Interviewer: What chemical problem does this site on the 50S ribosomal protein L11 methyltransferase from Xanthomonadaceae pose?

Designer: It mixes an oily patch of helix and strand with charged and polar side chains. A binder has to cover the hydrocarbon without leaving polar groups cut off from water and unpaired. All the structures and binding effects we discuss are computed, not measured.

Interviewer: The target sequence is: ERLGGGDVLDFGCGSGILALAALKLGAVYAVGVDNDPQALLASRENALRNRVAERLEVYLPAEAPVRRYPVVVANILASTLVALAERLAGYVAPGGRLALSGILRGEEEEVLRCYAVWLDVLGCEEEDGWIRIDGVRRC

The starting binder, 73 residues long, is: MKKFENPDELGFLEVVVDVDGKKVYLEIALKGLKYRLSAEEGVDEDDLADLMHRLNQGLEVINENFAPDEDDN

This is the structural model for those sequences.
Amino acid sequence: ERLGGGDVLDFGCGSGILALAALKLGAVYAVGVDNDPQALLASRENALRNRVAERLEVYLPAEAPVRRYPVVVANILASTLVALAERLAGYVAPGGRLALSGILRGEEEEVLRCYAVWLDVLGCEEEDGWIRIDGVRRC
Amino acid sequence: MKKFENPDELGFLEVVVDVDGKKVYLEIALKGLKYRLSAEEGVDEDDLADLMHRLNQGLEVINENFAPDEDDN
């Protein structure tokens, strides 16, 4: 919930950009999760490049710590967001924020319907054919 | 963009991203979400545009959740 000084989970972190951005903007610690081992390596390399390696940990999904986060972001395909909805929602602390991006126009209705089980949706914004959805985990 | 102010003070990122086996080098000024990129030869321009659009969406999310009042002083 509180922005600066909290932890963030970047699910589907890829090269780590969103986790690193969060650290530069005030997050205390970031966890990245990606099913591609090369993405984990790239994230660590980028963290070193940006002098924040001690504040980032990355994991394969099966190895990720079982815990909840005040902020969870996932910039991944809509089909994956739908398939993993229970898991992603499970990472969000009650009252915490979940932000979904990487959604193409036309895909947002299914994502919204799926996540409405767990979230109060704050917004669904479109820019240039891409959608982002922001919500709060109901407590 | 615009000149970067001191990169270490402005939430500046230098990252390398793989696009279809080619490297794309990105410099990102997080305040104002400004970008500069250099791609290895052969990267499709449409793929780069898609990458940047998806990144911009994700970075806006990060700004709203971690820097709601950290506008440039």

How does that first working design sit on the target?

Designer: Its first strand makes backbone hydrogen bonds to the target's N46 and N50. Its helix runs from the target's W130 and R132 across the nonpolar surface around L18, A22, L25 and V71.

Interviewer: The first step edits the binder from V to H at position 16, L to F at 59 and I to T at 62. What happens to binding?

Designer: It probably deteriorates sharply. Beforehand, strand residue V16 bonds through its backbone to the target's N46 and rests against R49. On the helix, L59 meets the target's L18, and I62 covers L18, A21, A22 and V73. The variant has no reliable predicted placement, so I cannot describe new contacts or single out an edit. We keep the starting design.

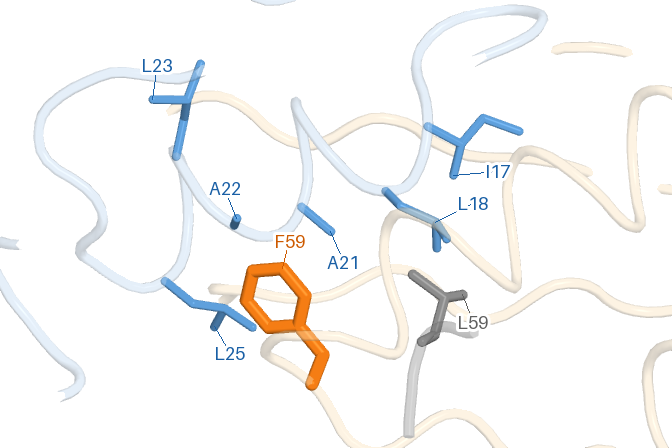
L to F at binder position 59, overlaid on the earlier pose near target L18, A21 and L25, with the old side chain gray, the new one orange and target residues blue. The close-ups each come from a single predicted structure, whose polar contacts are dashed; the description keeps to bonds found in a majority of the models.

Interviewer: With L to N at position 59 alone, is binding tightened or loosened?

Designer: Greatly loosened, by the look of the prediction. Asparagine only grazes the target's L18, and the binder shifts, rearranging its strand contacts. I infer that a polar amide is a poor substitute for leucine against this hydrocarbon surface. L59 stays.

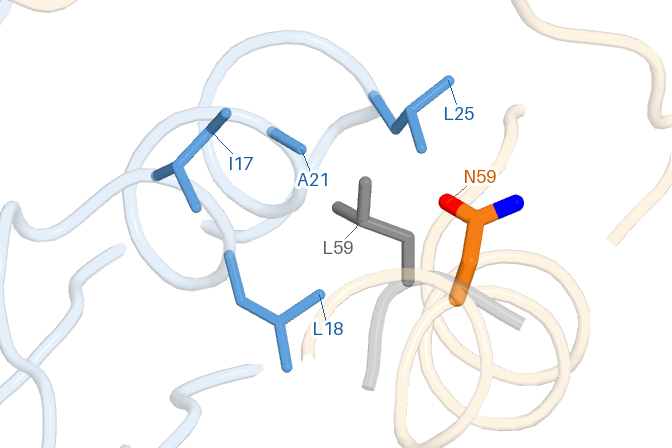
L to N at binder position 59, with target I17, L18, A21 and L25.

Interviewer: Tell me whether L to Y at position 13, V to Y at 17 and F to L at 66 affect binding.

Designer: They seem to: predicted binding weakens greatly. On the strand, Y13 keeps leucine's partners and adds the target's I17, while Y17 settles against S15 and I17, which valine hardly reaches. On the helix, L66 gains the target's L3 but gives up L25 and A27. The added contacts evidently don't ensure a better fit, though no edit is isolated. None is kept.

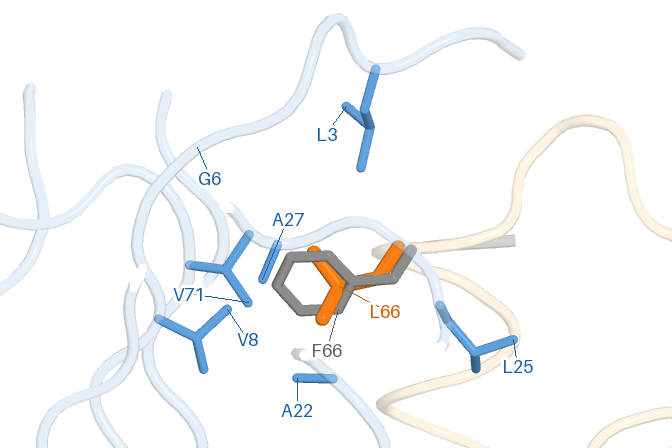
F to L at binder position 66, among target L3, V8, A22, L25, A27 and V71.

Interviewer: What would you expect from F to L at position 12?

Designer: Expect roughly unchanged binding. Either side chain at this strand position only brushes the target's K24 and N50, so exchanging one oily group for another plausibly matters little. The working design stands.

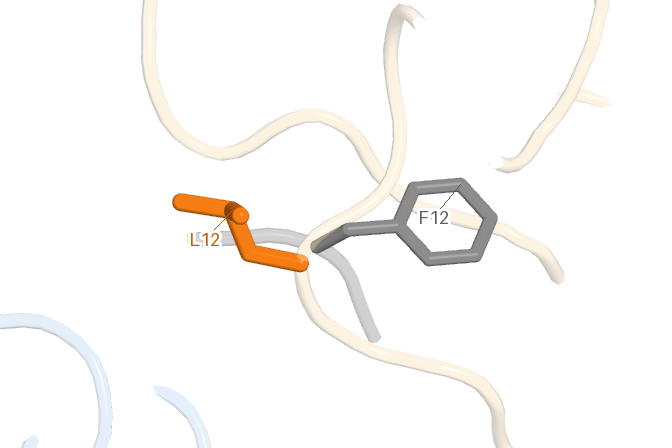
F to L at binder position 12, with no target residue near enough to draw.

Interviewer: How should a variant with N to R at position 56, G to N at 58 and N to L at 65 rank against the working design?

Designer: About level in predicted binding. All are on the helix. R56 turns a faint contact with the target's E127 into a salt bridge. N58 fills space beside L18 and N75 that glycine leaves open, and hydrogen bonds to S101. Position 65 trades V71 for R97. Polar pairings must repay the cost of shedding water, which may explain the lack of gain. We leave these edits behind.

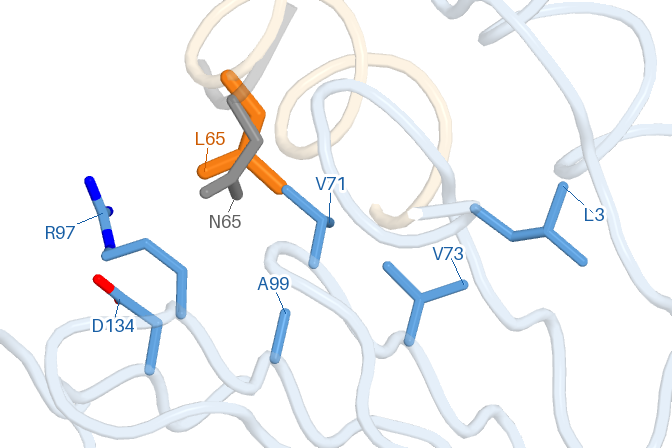
N to L at binder position 65, near target V71, V73 and R97.

Interviewer: What happens to binding when the binder carries E to W at position 60?

Designer: It probably stays level. Glutamate on this part of the helix scarcely meets the target's R132, whereas tryptophan lies against it, and the binder's Q57 gains a hydrogen bond to it. Aromatic rings can pair well with arginine, but no benefit shows, and the edit is dropped.

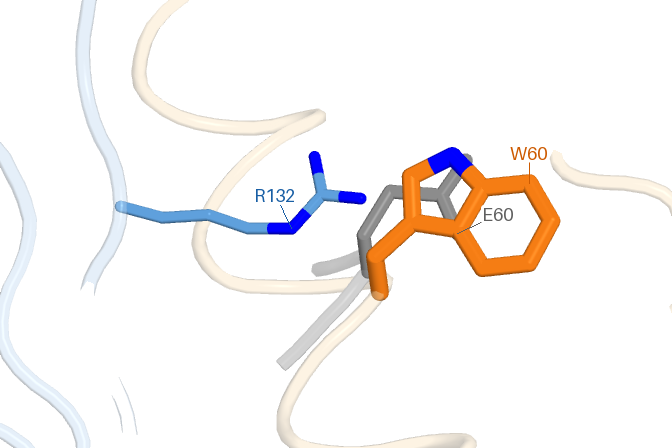
E to W at binder position 60, beside target R132.

Interviewer: With V to A at position 15, L to A at 59 and F to I at 66, is binding tightened or loosened?

Designer: Loosened, the prediction suggests. Each side chain shrinks. On the strand, A15 keeps the target's I17 but loses N46. On the helix, A59 hardly reaches L18, and I66 lets go of V71. Thinner packing is a likely cause, though the blame cannot be divided. The working design is unchanged.

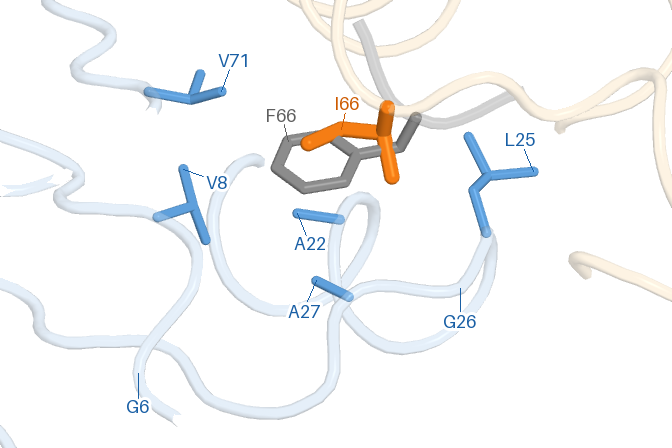
F to I at binder position 66, with target V8, A22, L25, A27 and V71.

Interviewer: Tell me whether S to V at position 38, E to S at 60 and N to I at 63 affect binding.

Designer: They seem to: predicted binding improves. Position 38, on the third strand, has no steady target contact either way, and helix position 60 still only skims R132. The visible change is farther along the helix, where I63 rests on the target's L25, which asparagine barely reaches. That nonpolar pairing is a plausible explanation, but it is not isolated. All three edits enter the working design.

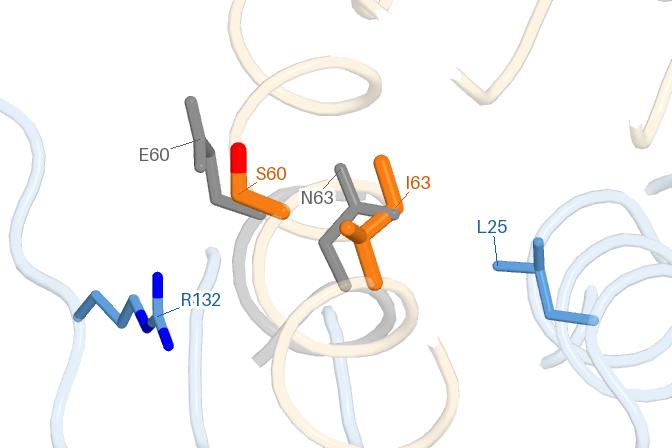
N to I at binder position 63 and E to S at 60, with target L25 and R132.

Interviewer: What would you expect from I to W at position 62?

Designer: Expect weaker binding. Isoleucine sits on the target's L18, A21 and A22. Tryptophan loses A21, spreads to L3, V8, L25, V71 and V73, and hydrogen bonds to the backbone of L18. Meanwhile the binder's I63 loses L25 and its N65 loses V71. The large ring seems to gain its reach at its neighbours' expense, so I62 stays.

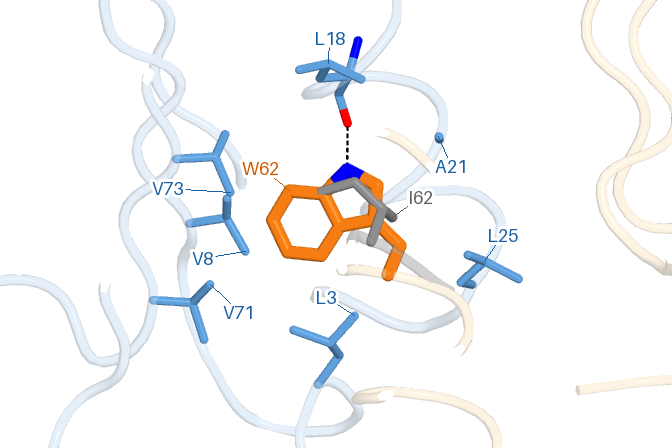
I to W at binder position 62, amid target V8, L18, A21, L25, V71 and V73.

Interviewer: How should N to I at position 65 rank against the working design?

Designer: Above it, as modelled. Both residues lie against the target's V71 near the end of the binder's helix, but isoleucine offers hydrocarbon in place of an amide, presumably a better match for valine. The binder's L59 also picks up the target's I17, and its A67 picks up L25. We carry I65 forward.

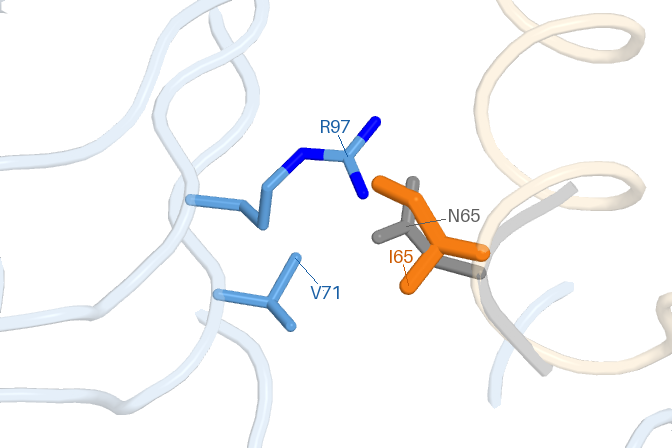
N to I at binder position 65, with target V71 and R97.

Interviewer: What happens to binding with F to D at position 12?

Designer: It probably improves. Aspartate, like phenylalanine, makes only glancing contact with the target's K24 and N50, so the contacts don't explain this. Since leucine makes no difference here, a negative charge near K24 or the removal of exposed hydrocarbon might help, but that is conjecture. D12 joins the working design.

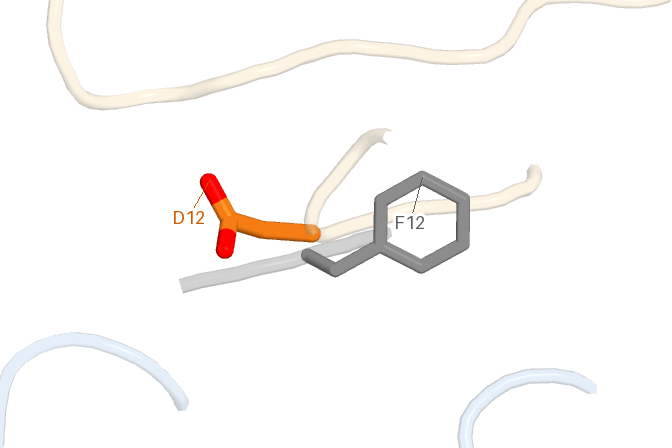
F to D at binder position 12, with no target residue within drawing range.

Interviewer: With H to Y at position 53, is binding tightened or loosened?

Designer: Seemingly neither, in the prediction. Tyrosine takes over histidine's contacts with the target's D128 and W130, early in the binder's helix, while the binder's Q57 loses a hydrogen bond to the backbone of R132. One ring apparently serves as well as the other. We keep H53.

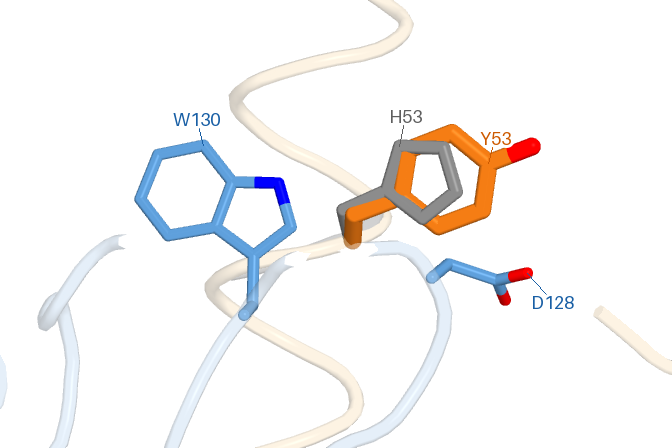
H to Y at binder position 53, beside target D128 and W130.

Interviewer: Tell me whether E to Y at position 64 affects binding.

Designer: It doesn't appear to, as computed. This helix glutamate forms a salt bridge with the target's R132 but also sits near the like charge of D134. Tyrosine removes both and leans on D134, while the binder's Q57 and S60 gain contacts with R132 and its I65 reaches R97. The gains and losses may cancel. E64 remains.

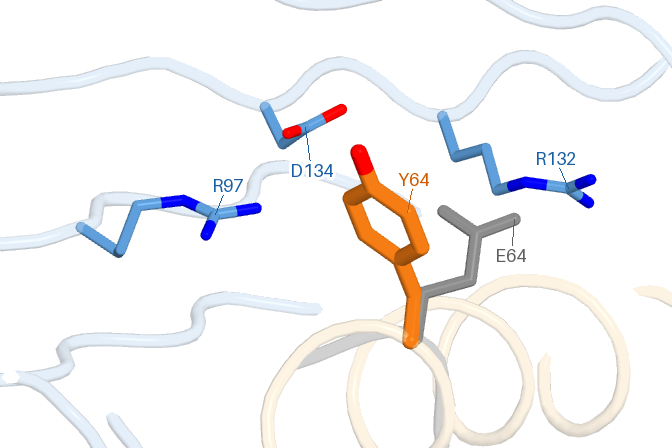
E to Y at binder position 64, with target R97, R132 and D134.

Interviewer: What would you expect from H to A at position 53?

Designer: Expect about the same binding. Alanine still touches the target's W130 but no longer reaches D128. Taken with the tyrosine result, that suggests neither a ring nor the D128 contact contributes much. The working design keeps its histidine.

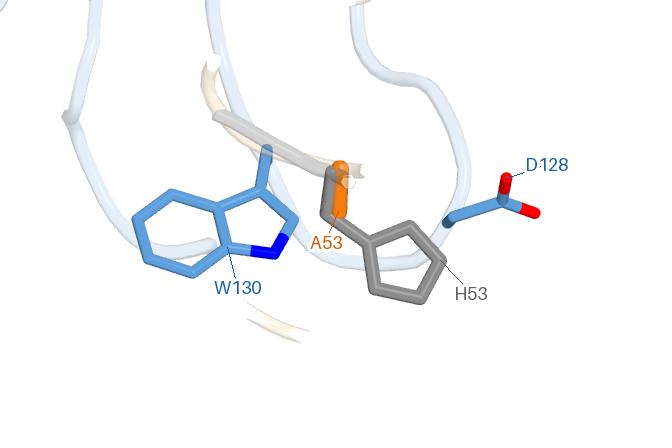
H to A at binder position 53, near target D128 and W130.

Interviewer: How should a variant with A to E at position 49, R to K at 54 and I to Y at 65 rank?

Designer: Below the working design in predicted binding. All lie on the helix, where position 49 makes no lasting target contact either way. R54 hydrogen bonds with the target's N75 and lies against W130. Lysine loses those interactions, instead bonding to the backbone of G12 and touching L18 and N75. Y65 keeps V71 and adds P70. Losing arginine's broad, flat hydrogen-bonding group could matter, but so could the bulkier tyrosine. None is adopted.

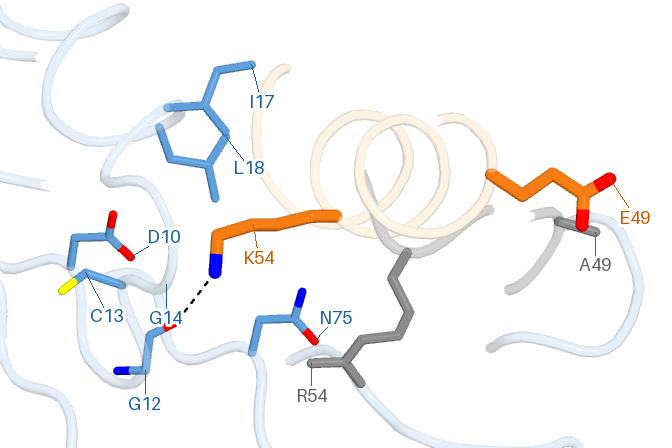
R to K at binder position 54 and A to E at 49, with target G12, I17, L18 and N75.

Interviewer: What happens to binding when the binder carries L to E at position 30?

Designer: It probably deteriorates severely. This loop leucine covers the target's A21 and L25. Glutamate holds no steady contact, and the binder's L13 also loses the target's K24. A carboxylate likely prefers water to that oily surface and leaves it uncovered. L30 stays.

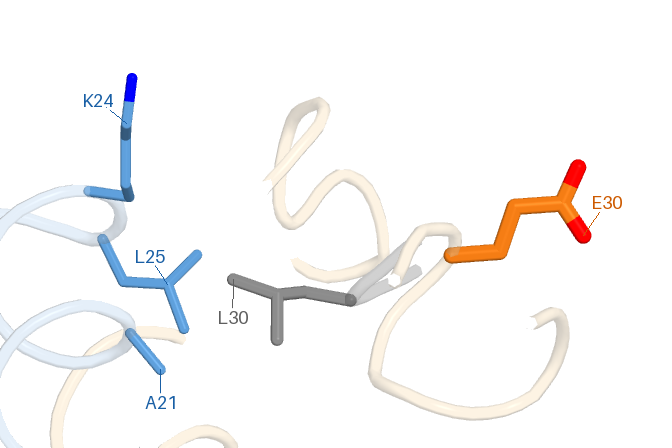
L to E at binder position 30, with target A21, K24 and L25.

Interviewer: With L to P at position 13, I to F at 62 and E to R at 64, is binding tightened or loosened?

Designer: Much loosened, by the look of the model. P13 keeps the target's K24 but loses L20 and A21. F62 loses A21 while reaching V8 and V71. R64 swaps the salt bridge to R132 for one to D134, but approaches the positive R97. The binder shifts, and its E14 loses the backbone bond to N50. Proline lacks a backbone NH and may distort the strand, though any of these edits could contribute. All are discarded.

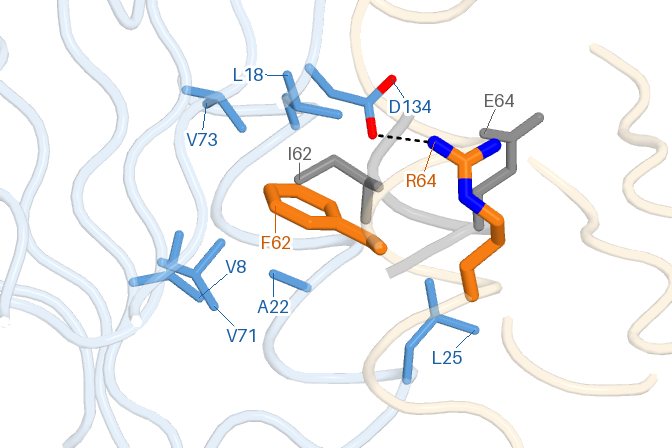
I to F at binder position 62 and E to R at 64, with target V8, L18, A22, V71, V73 and D134.

Interviewer: Which design comes out best overall?

Designer: The one carrying F to D at position 12, S to V at 38, E to S at 60, N to I at 63 and N to I at 65. It is predicted to bind far better than the start, with a confidently modelled interface.

Its sequence is: MKKFENPDELGDLEVVVDVDGKKVYLEIALKGLKYRLVAEEGVDEDDLADLMHRLNQGLSVIIEIFAPDEDDN

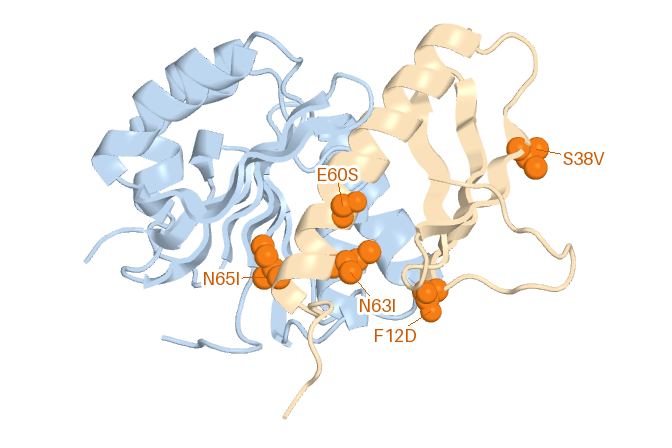
The whole final complex, with the target pale blue, the binder pale orange and side chains that differ from the start as orange spheres.

Interviewer: So what does this target want from a binder?

Designer: The predictions favor nonpolar side chains of the right size over its oily patch: binder L30 on A21 and L25, L59 on L18, I62 among L18, A21, A22 and V73, and I65 on V71. Single edits support each of those choices. Binder I63 on L25, F66 between V8, L25 and V71, and L13 and V15 on the strand also look useful, though that evidence comes from combined edits.

Around that core, the favored design keeps backbone bonds from binder E14 and V16 to the target's N50 and N46, and binder R54 against N75 and W130. Aspartate is preferred at binder position 12 for unclear reasons, while 53, 60 and 64 tolerate some variety. The predictions argue against an amide at 59, a charge at 30, tryptophan at 62 and, less certainly, proline in the contacting strand. Extra contacts alone do not reliably improve predicted binding.